# Mutating a nanobody against a Peptoniphilus DUF1492 protein

The target is a DUF1492 domain-containing protein from Peptoniphilus.

Target sequence: MTKKEFREIIYLDHLINSKLRLLDNLKSSRLQVKGMQLKSDVVQVSKQGNKQEDLIIRILDLEKEITKDIDKLIREKKKAKTIIDKLDGPYKVIMSMRYLECMKWEEIAYRLDYSIQAVYKIHGQALKRVE

Starting nanobody, numbered sequentially along the chain: QVQLQESGGGLVQAGGSLRLSCAASGRTDRIIRMGWFRQAPGKEREFVATVLWIGGSTVYADFVKGRFTLSRDNAKNMVYLQMNSLKPEDTAVYYCGAILRHERGAISEGGYYWGQGTQVTVSS

Predicted complex (target, then binder):
Amino acid sequence: MTKKEFREIIYLDHLINSKLRLLDNLKSSRLQVKGMQLKSDVVQVSKQGNKQEDLIIRILDLEKEITKDIDKLIREKKKAKTIIDKLDGPYKVIMSMRYLECMKWEEIAYRLDYSIQAVYKIHGQALKRVE
Amino acid sequence: QVQLQESGGGLVQAGGSLRLSCAASGRTDRIIRMGWFRQAPGKEREFVATVLWIGGSTVYADFVKGRFTLSRDNAKNMVYLQMNSLKPEDTAVYYCGAILRHERGAISEGGYYWGQGTQVTVSS
């Protein structure tokens, strides 16, 4: 795997997290529209009914996207794990923390009691060993 | 972390039915996806059915062909697998699996957390 392919794991994880937040927001908006429909007269009901149908379609489409993205991320992490498992010592540890756990650089440095510059250096060397 | 406890497996004749249950405990507030996989001896664990916890949408493996139905009870943190028209080929250990949201990301390390499994044996 290339450096770009490893970075795509991190981007996909962030994308899934963002879509999960969006899904939660859309579900909250659907509940708000439903509450309005309970309070509305006949004229407003037809207009609110169209909004509810639109939200349902968007929620279902987003759920399909999230499902596919999760499956892709699991596949990419399995590929990465096979490669990372061939590394030893701090190379394996840092690559596992970064790409399998999707851990931020600052947290990796904190947990290993390394400077962030040392983490970046070890990471750079690990990438050369797997490319 | 989450603990998953399967139940409802057993021996059944071909054409019969079983209902599997899985109870989740621990960090159940983090569950984003939960469902069922199965593993026959000497084979890799294969997907059966999952549900996206927030939205409730379900996905089934092609071999299910409408014979199995996944349902859930959010209040109890339970998923169920109703298995109908069982075939000898369905004989396997059935594992409940859950994907948890990482505190800082979408998916925790390793993907799925697994239960201990429950044996389903379908006799001809």

All structures and outcomes here are computed predictions, not measurements.

## Candidate 1: G55K/A106V

In CDR2, Gly55 makes a backbone hydrogen bond to target Glu63. In CDR3, Ala106 makes one to target Asp13 and rests against Ile16 and Asn17. In this variant, the predicted interaction is greatly weakened. No reliable pose emerges; either larger side chain might crowd the interface.

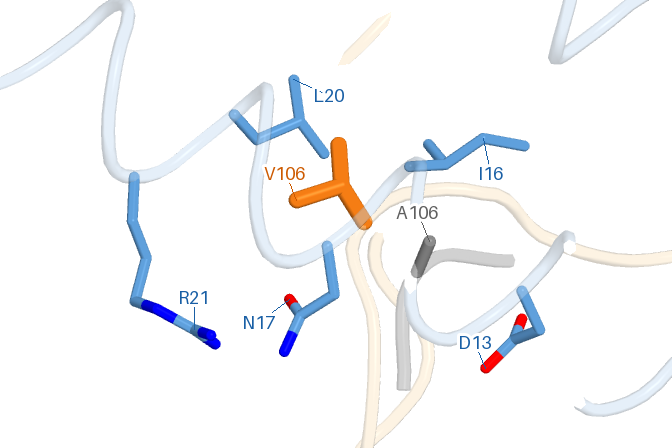
A106V overlaid on the parent pose, with the old side chain gray, the new one orange, and target residues including Asp13, Ile16 and Asn17 blue. Each close-up shows one of several predicted models, with close polar atoms joined by dashes; the text counts only contacts that most of the models share.

## Candidate 2: G55R

Gly55, beside target Glu63, now changes alone. The computed call is far worse, with no convincing placement of the binder. Arginine could complement the glutamate's charge, so perhaps the loop needs glycine's small size or backbone freedom.

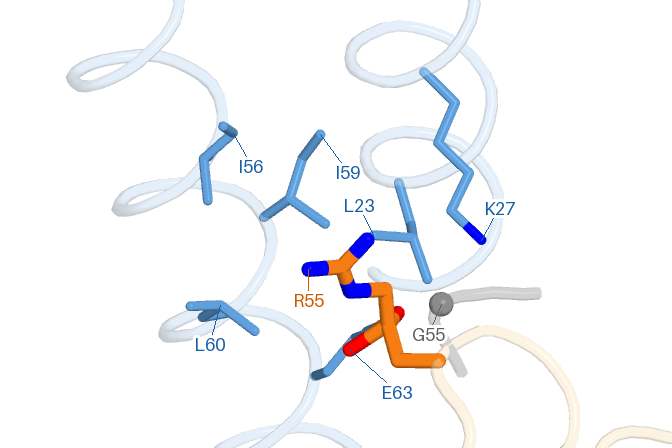
G55R near target Leu23, Lys27 and Glu63.

## Candidate 3: I32L/G105H

Ile32 in CDR1 leans on target Leu20, while Gly105 in CDR3 grazes target Asp13 and Asn17. Predicted affinity sinks far below that of the parent sequence. Without a trustworthy pose, the contacts cannot tell us which mutation is responsible.

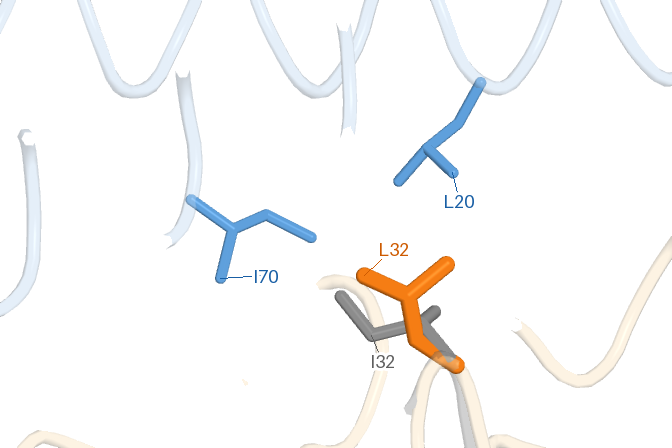
I32L overlaid on the parent pose, with target Leu20 and Ile70.

## Candidate 4: S57Y

Ser57 in CDR2 hydrogen-bonds to target Glu63. With S57Y, the binder is expected to bind more tightly, and this becomes the parent sequence. Tyrosine gives up that bond but lies across target Leu60, Glu63, Lys64 and Thr67, while binder Ile99 gains contact with target Ile74. Covering more helix probably outweighs the lost bond.

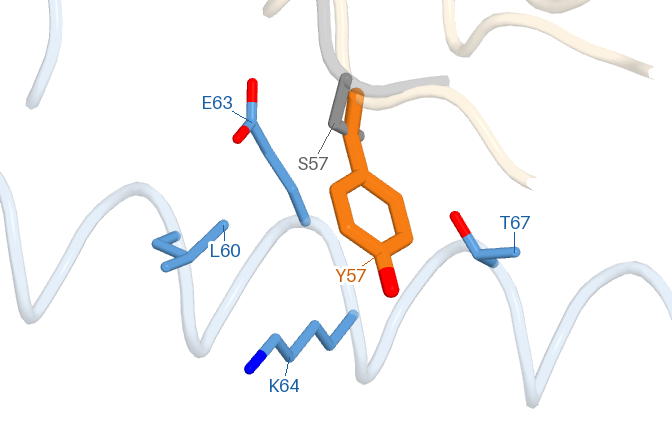
S57Y with target Leu60, Glu63, Lys64 and Thr67.

## Candidate 5: Y57I/I107R

Tyr57 covers that helical patch. Ile107 in CDR3 sits against target Ile70, Leu73 and Ile74, with backbone hydrogen bonds to Asp13 and Lys77. The modelled association is much weaker than for the parent sequence, and the pose is uncertain. A charge among hydrophobic residues is a plausible cause, though Y57I may contribute.

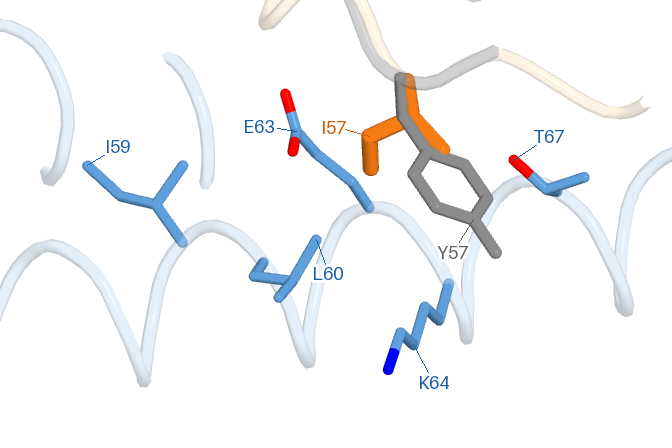
Y57I overlaid on the parent pose, near target Leu60, Glu63 and Lys64.

## Candidate 6: R101P/I107L

In CDR3, Arg101 touches target Leu20, and Ile107 occupies the patch around target Leu73. This variant is predicted to bind far less favorably than the parent sequence and finds no dependable pose. Proline may distort the loop, or leucine's different branching may fit poorly.

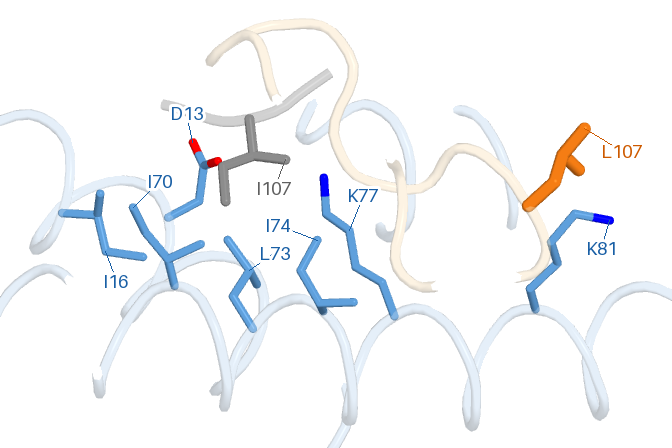
I107L overlaid on the parent pose, near target Ile70, Leu73 and Ile74.

## Candidate 7: I54Q/Y57L

In CDR2, Ile54 contacts target Leu23, and Tyr57 spans the target helix from Leu60 to Thr67. The predicted interaction is strengthened, and both mutations are carried forward. Gln54 meets target Leu20 and makes a backbone hydrogen bond to Lys27. Leu57 still touches target Glu63 and Lys64, and both it and binder Gly56 form backbone hydrogen bonds to Glu63. The loop seems better seated, though neither mutation can be credited alone.

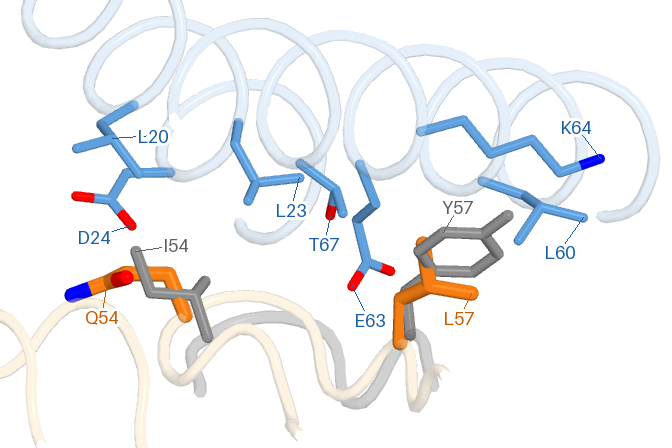
I54Q/Y57L with target Leu20, Leu23, Glu63 and Lys64.

## Candidate 8: L57S/R101P

Leu57 lies against target Glu63 and Lys64, while Arg101 now only brushes target Asn17 and Leu20. The prediction comes out far worse, leaving the pose unresolved. Serine probably covers too little helix, and proline, shared with candidate 6, is also suspect.

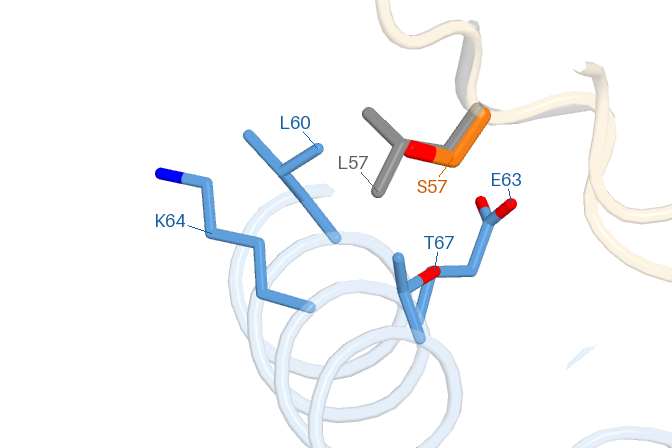
L57S overlaid on the parent pose, near target Glu63 and Lys64.

## Candidate 9: G105K/A106L

Gly105 and Ala106 make backbone hydrogen bonds to target Asn17 and Asp13 respectively, and the alanine touches target Cys102. Predicted affinity falls below that of the parent sequence. Lys105 reaches target Glu101, and Leu106 keeps its bond while shifting to target Ile16. These contacts apparently do not repay the loss of those with Asn17 and Cys102.

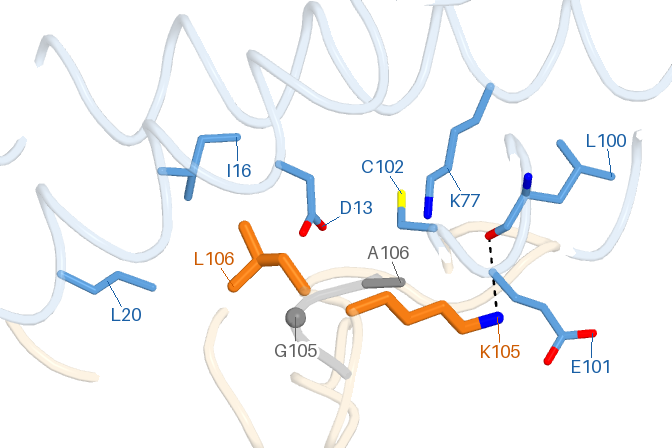
G105K/A106L with target Asp13, Ile16, Glu101 and Cys102.

## Candidate 10: R33A

Arg33 in CDR1 forms a salt bridge with target Asp71, hydrogen-bonds to the Thr67 backbone and lies along Ile70. With R33A, the binder is expected to bind much less tightly. No pose is credible, presumably because alanine is too short to replace these contacts and nothing compensates.

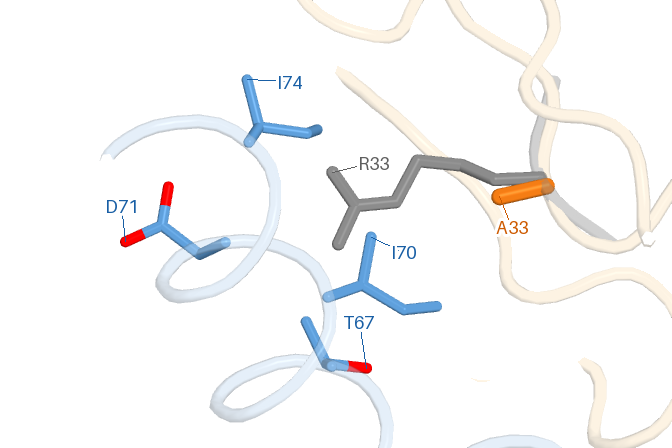
R33A with target Thr67, Ile70 and Asp71.

## Candidate 11: Q54V/I107Q

Gln54 touches target Leu20 and Ile107 touches target Leu73, each also making backbone hydrogen bonds. The computed association is far weaker than for the parent sequence, with no clear docking arrangement. Polar glutamine may suit the hydrophobic site of Ile107 poorly, but its effect cannot be separated from that of Q54V.

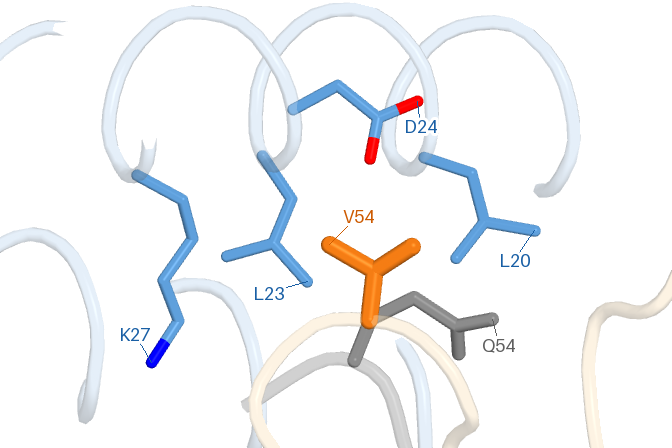
Q54V with target Leu20, Leu23, Asp24 and Lys27.

## Candidate 12: E109P

Glu109 in CDR3 rests on target Leu100. The E109P variant is predicted to bind more favorably than the parent sequence and replaces it. Proline contacts target Leu100 and Glu101. Binder Ile107 now also presses against target Asp13, while binder Tyr112 leaves target Ile74. Removing a negative charge beside Glu101 probably helps, as may stiffening the loop.

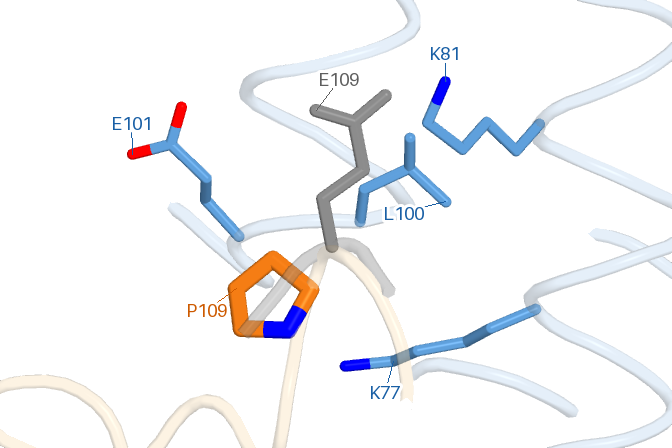
E109P with target Lys77, Lys81, Leu100 and Glu101.

## Candidate 13: G55T/L57M

Gly55 skims target Leu23, Lys27 and Glu63, and Leu57 engages target Glu63 and Lys64. The predicted interaction is weakened. Thr55 contacts Leu23 and hydrogen-bonds to Glu63, but Met57 loses Lys64, and the backbone bonds from binder positions 56 and 57 to Glu63 disappear. That looks like a poor exchange.

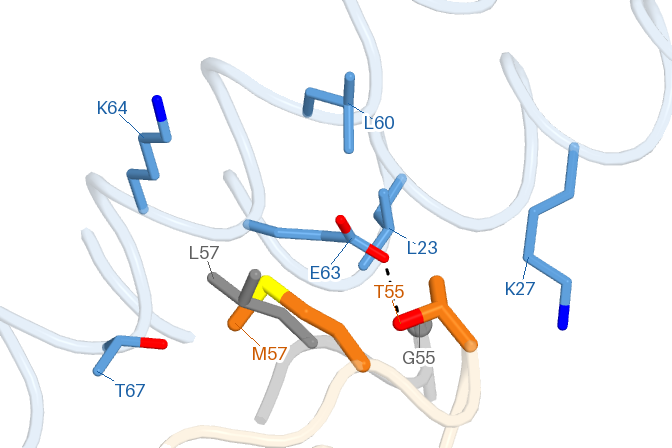
G55T/L57M with target Leu23, Lys27, Glu63 and Lys64.

## Candidate 14: L52R/G55A

Leu52 in CDR2 nestles against target Glu63 and Ile66, while Gly55 makes only glancing contact. The computed verdict is far worse, without a settled pose. Arginine may fit badly against Ile66, and losing glycine may again strain the loop.

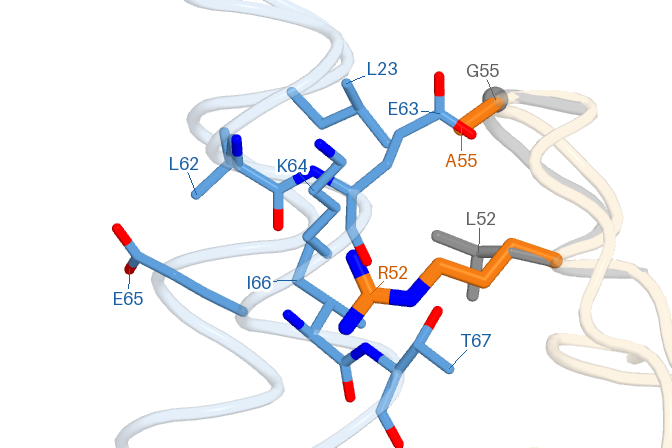
L52R/G55A overlaid on the parent pose, near target Leu23, Glu63 and Ile66.

## Candidate 15: I99V/G110Y

In CDR3, Ile99 touches target Ile74, and Gly110 has no lasting target contact. Predicted affinity rises above that of the parent sequence, and both mutations are kept. Val99 contacts target Ile70. Tyr110 lies against target Lys81, Leu100 and Glu101, hydrogen-bonding to the last. The ring's added surface is a likely reason, although G110Y is not tested alone.

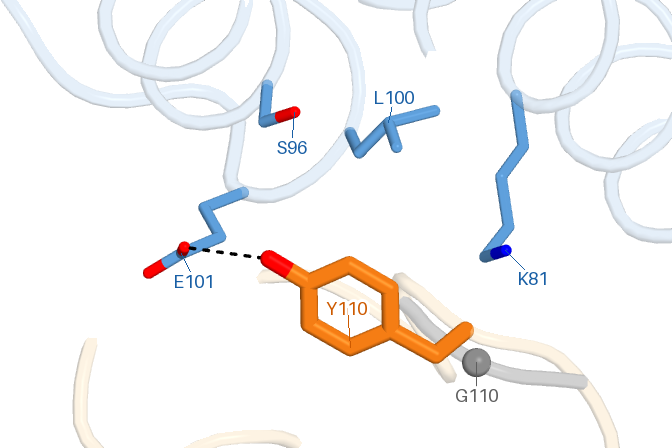
G110Y with target Lys81, Ser96, Leu100 and Glu101.

## Candidate 16: R33L/R104S

Arg33 still pairs with target Asp71. Arg104 in CDR3 forms a salt bridge with target Glu107 but sits near the like-charged Arg111. This variant is expected to bind about as tightly, so the parent sequence stays.

Leu33 scarcely reaches target Thr67 and Ile70. Ser104 hydrogen-bonds to the backbone of target Glu101 and touches Met103. Binder His102 also meets target Glu101, and binder Glu103 pairs with target Arg111. These gains, with less repulsion, may offset the lost salt bridges.

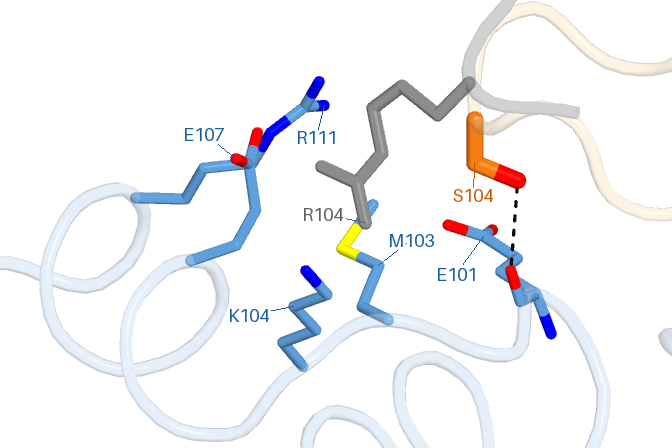
R104S with target Glu101, Met103, Glu107 and Arg111.

## What the predictions favor

The best design is candidate 15, carrying I54Q/S57L/I99V/E109P/G110Y. It has a confidently modelled interface and is predicted to bind far better than the starting nanobody.

Final sequence: QVQLQESGGGLVQAGGSLRLSCAASGRTDRIIRMGWFRQAPGKEREFVATVLWQGGLTVYADFVKGRFTLSRDNAKNMVYLQMNSLKPEDTAVYYCGAVLRHERGAISPYGYYWGQGTQVTVSS

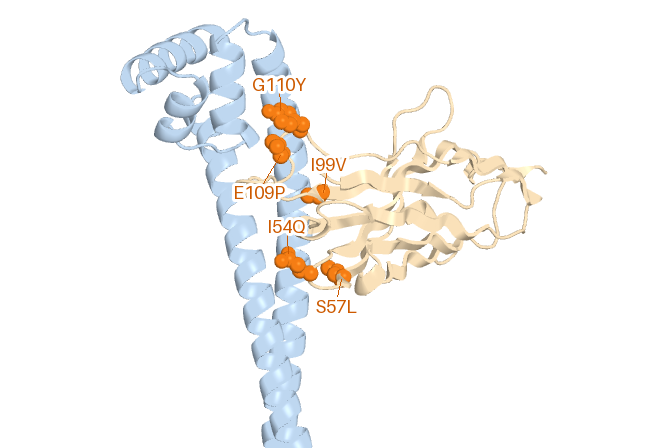
The final complex, with the target pale blue, the binder pale orange and side chains that differ from the start as orange spheres.

In CDR2, the predictions favor a loop whose backbone engages target Glu63. It has leucines at 52 and 57 against the helix, glycines at 55 and 56, and Gln54, which in the final model hydrogen-bonds to target Asp24. In CDR1, hydrophobic Ile32 covers target Leu20 and Arg33 pairs with target Asp71, though that salt bridge appears dispensable when other contacts compensate.

In CDR3, they favor Ile107, with its side chain against target Ile16 and Leu73 and backbone bonds to Asp13 and Lys77. Val99 meets target Ile70, while uncharged Pro109 and aromatic Tyr110 cover target Leu100 and Glu101.

The clearest mutations to avoid are G55R and R33A. Other replacements of Gly55, any tried at Ile107, proline at 101, arginine at 52 and bulk at 105 or 106 also look unfavorable, although that evidence comes only from paired mutations.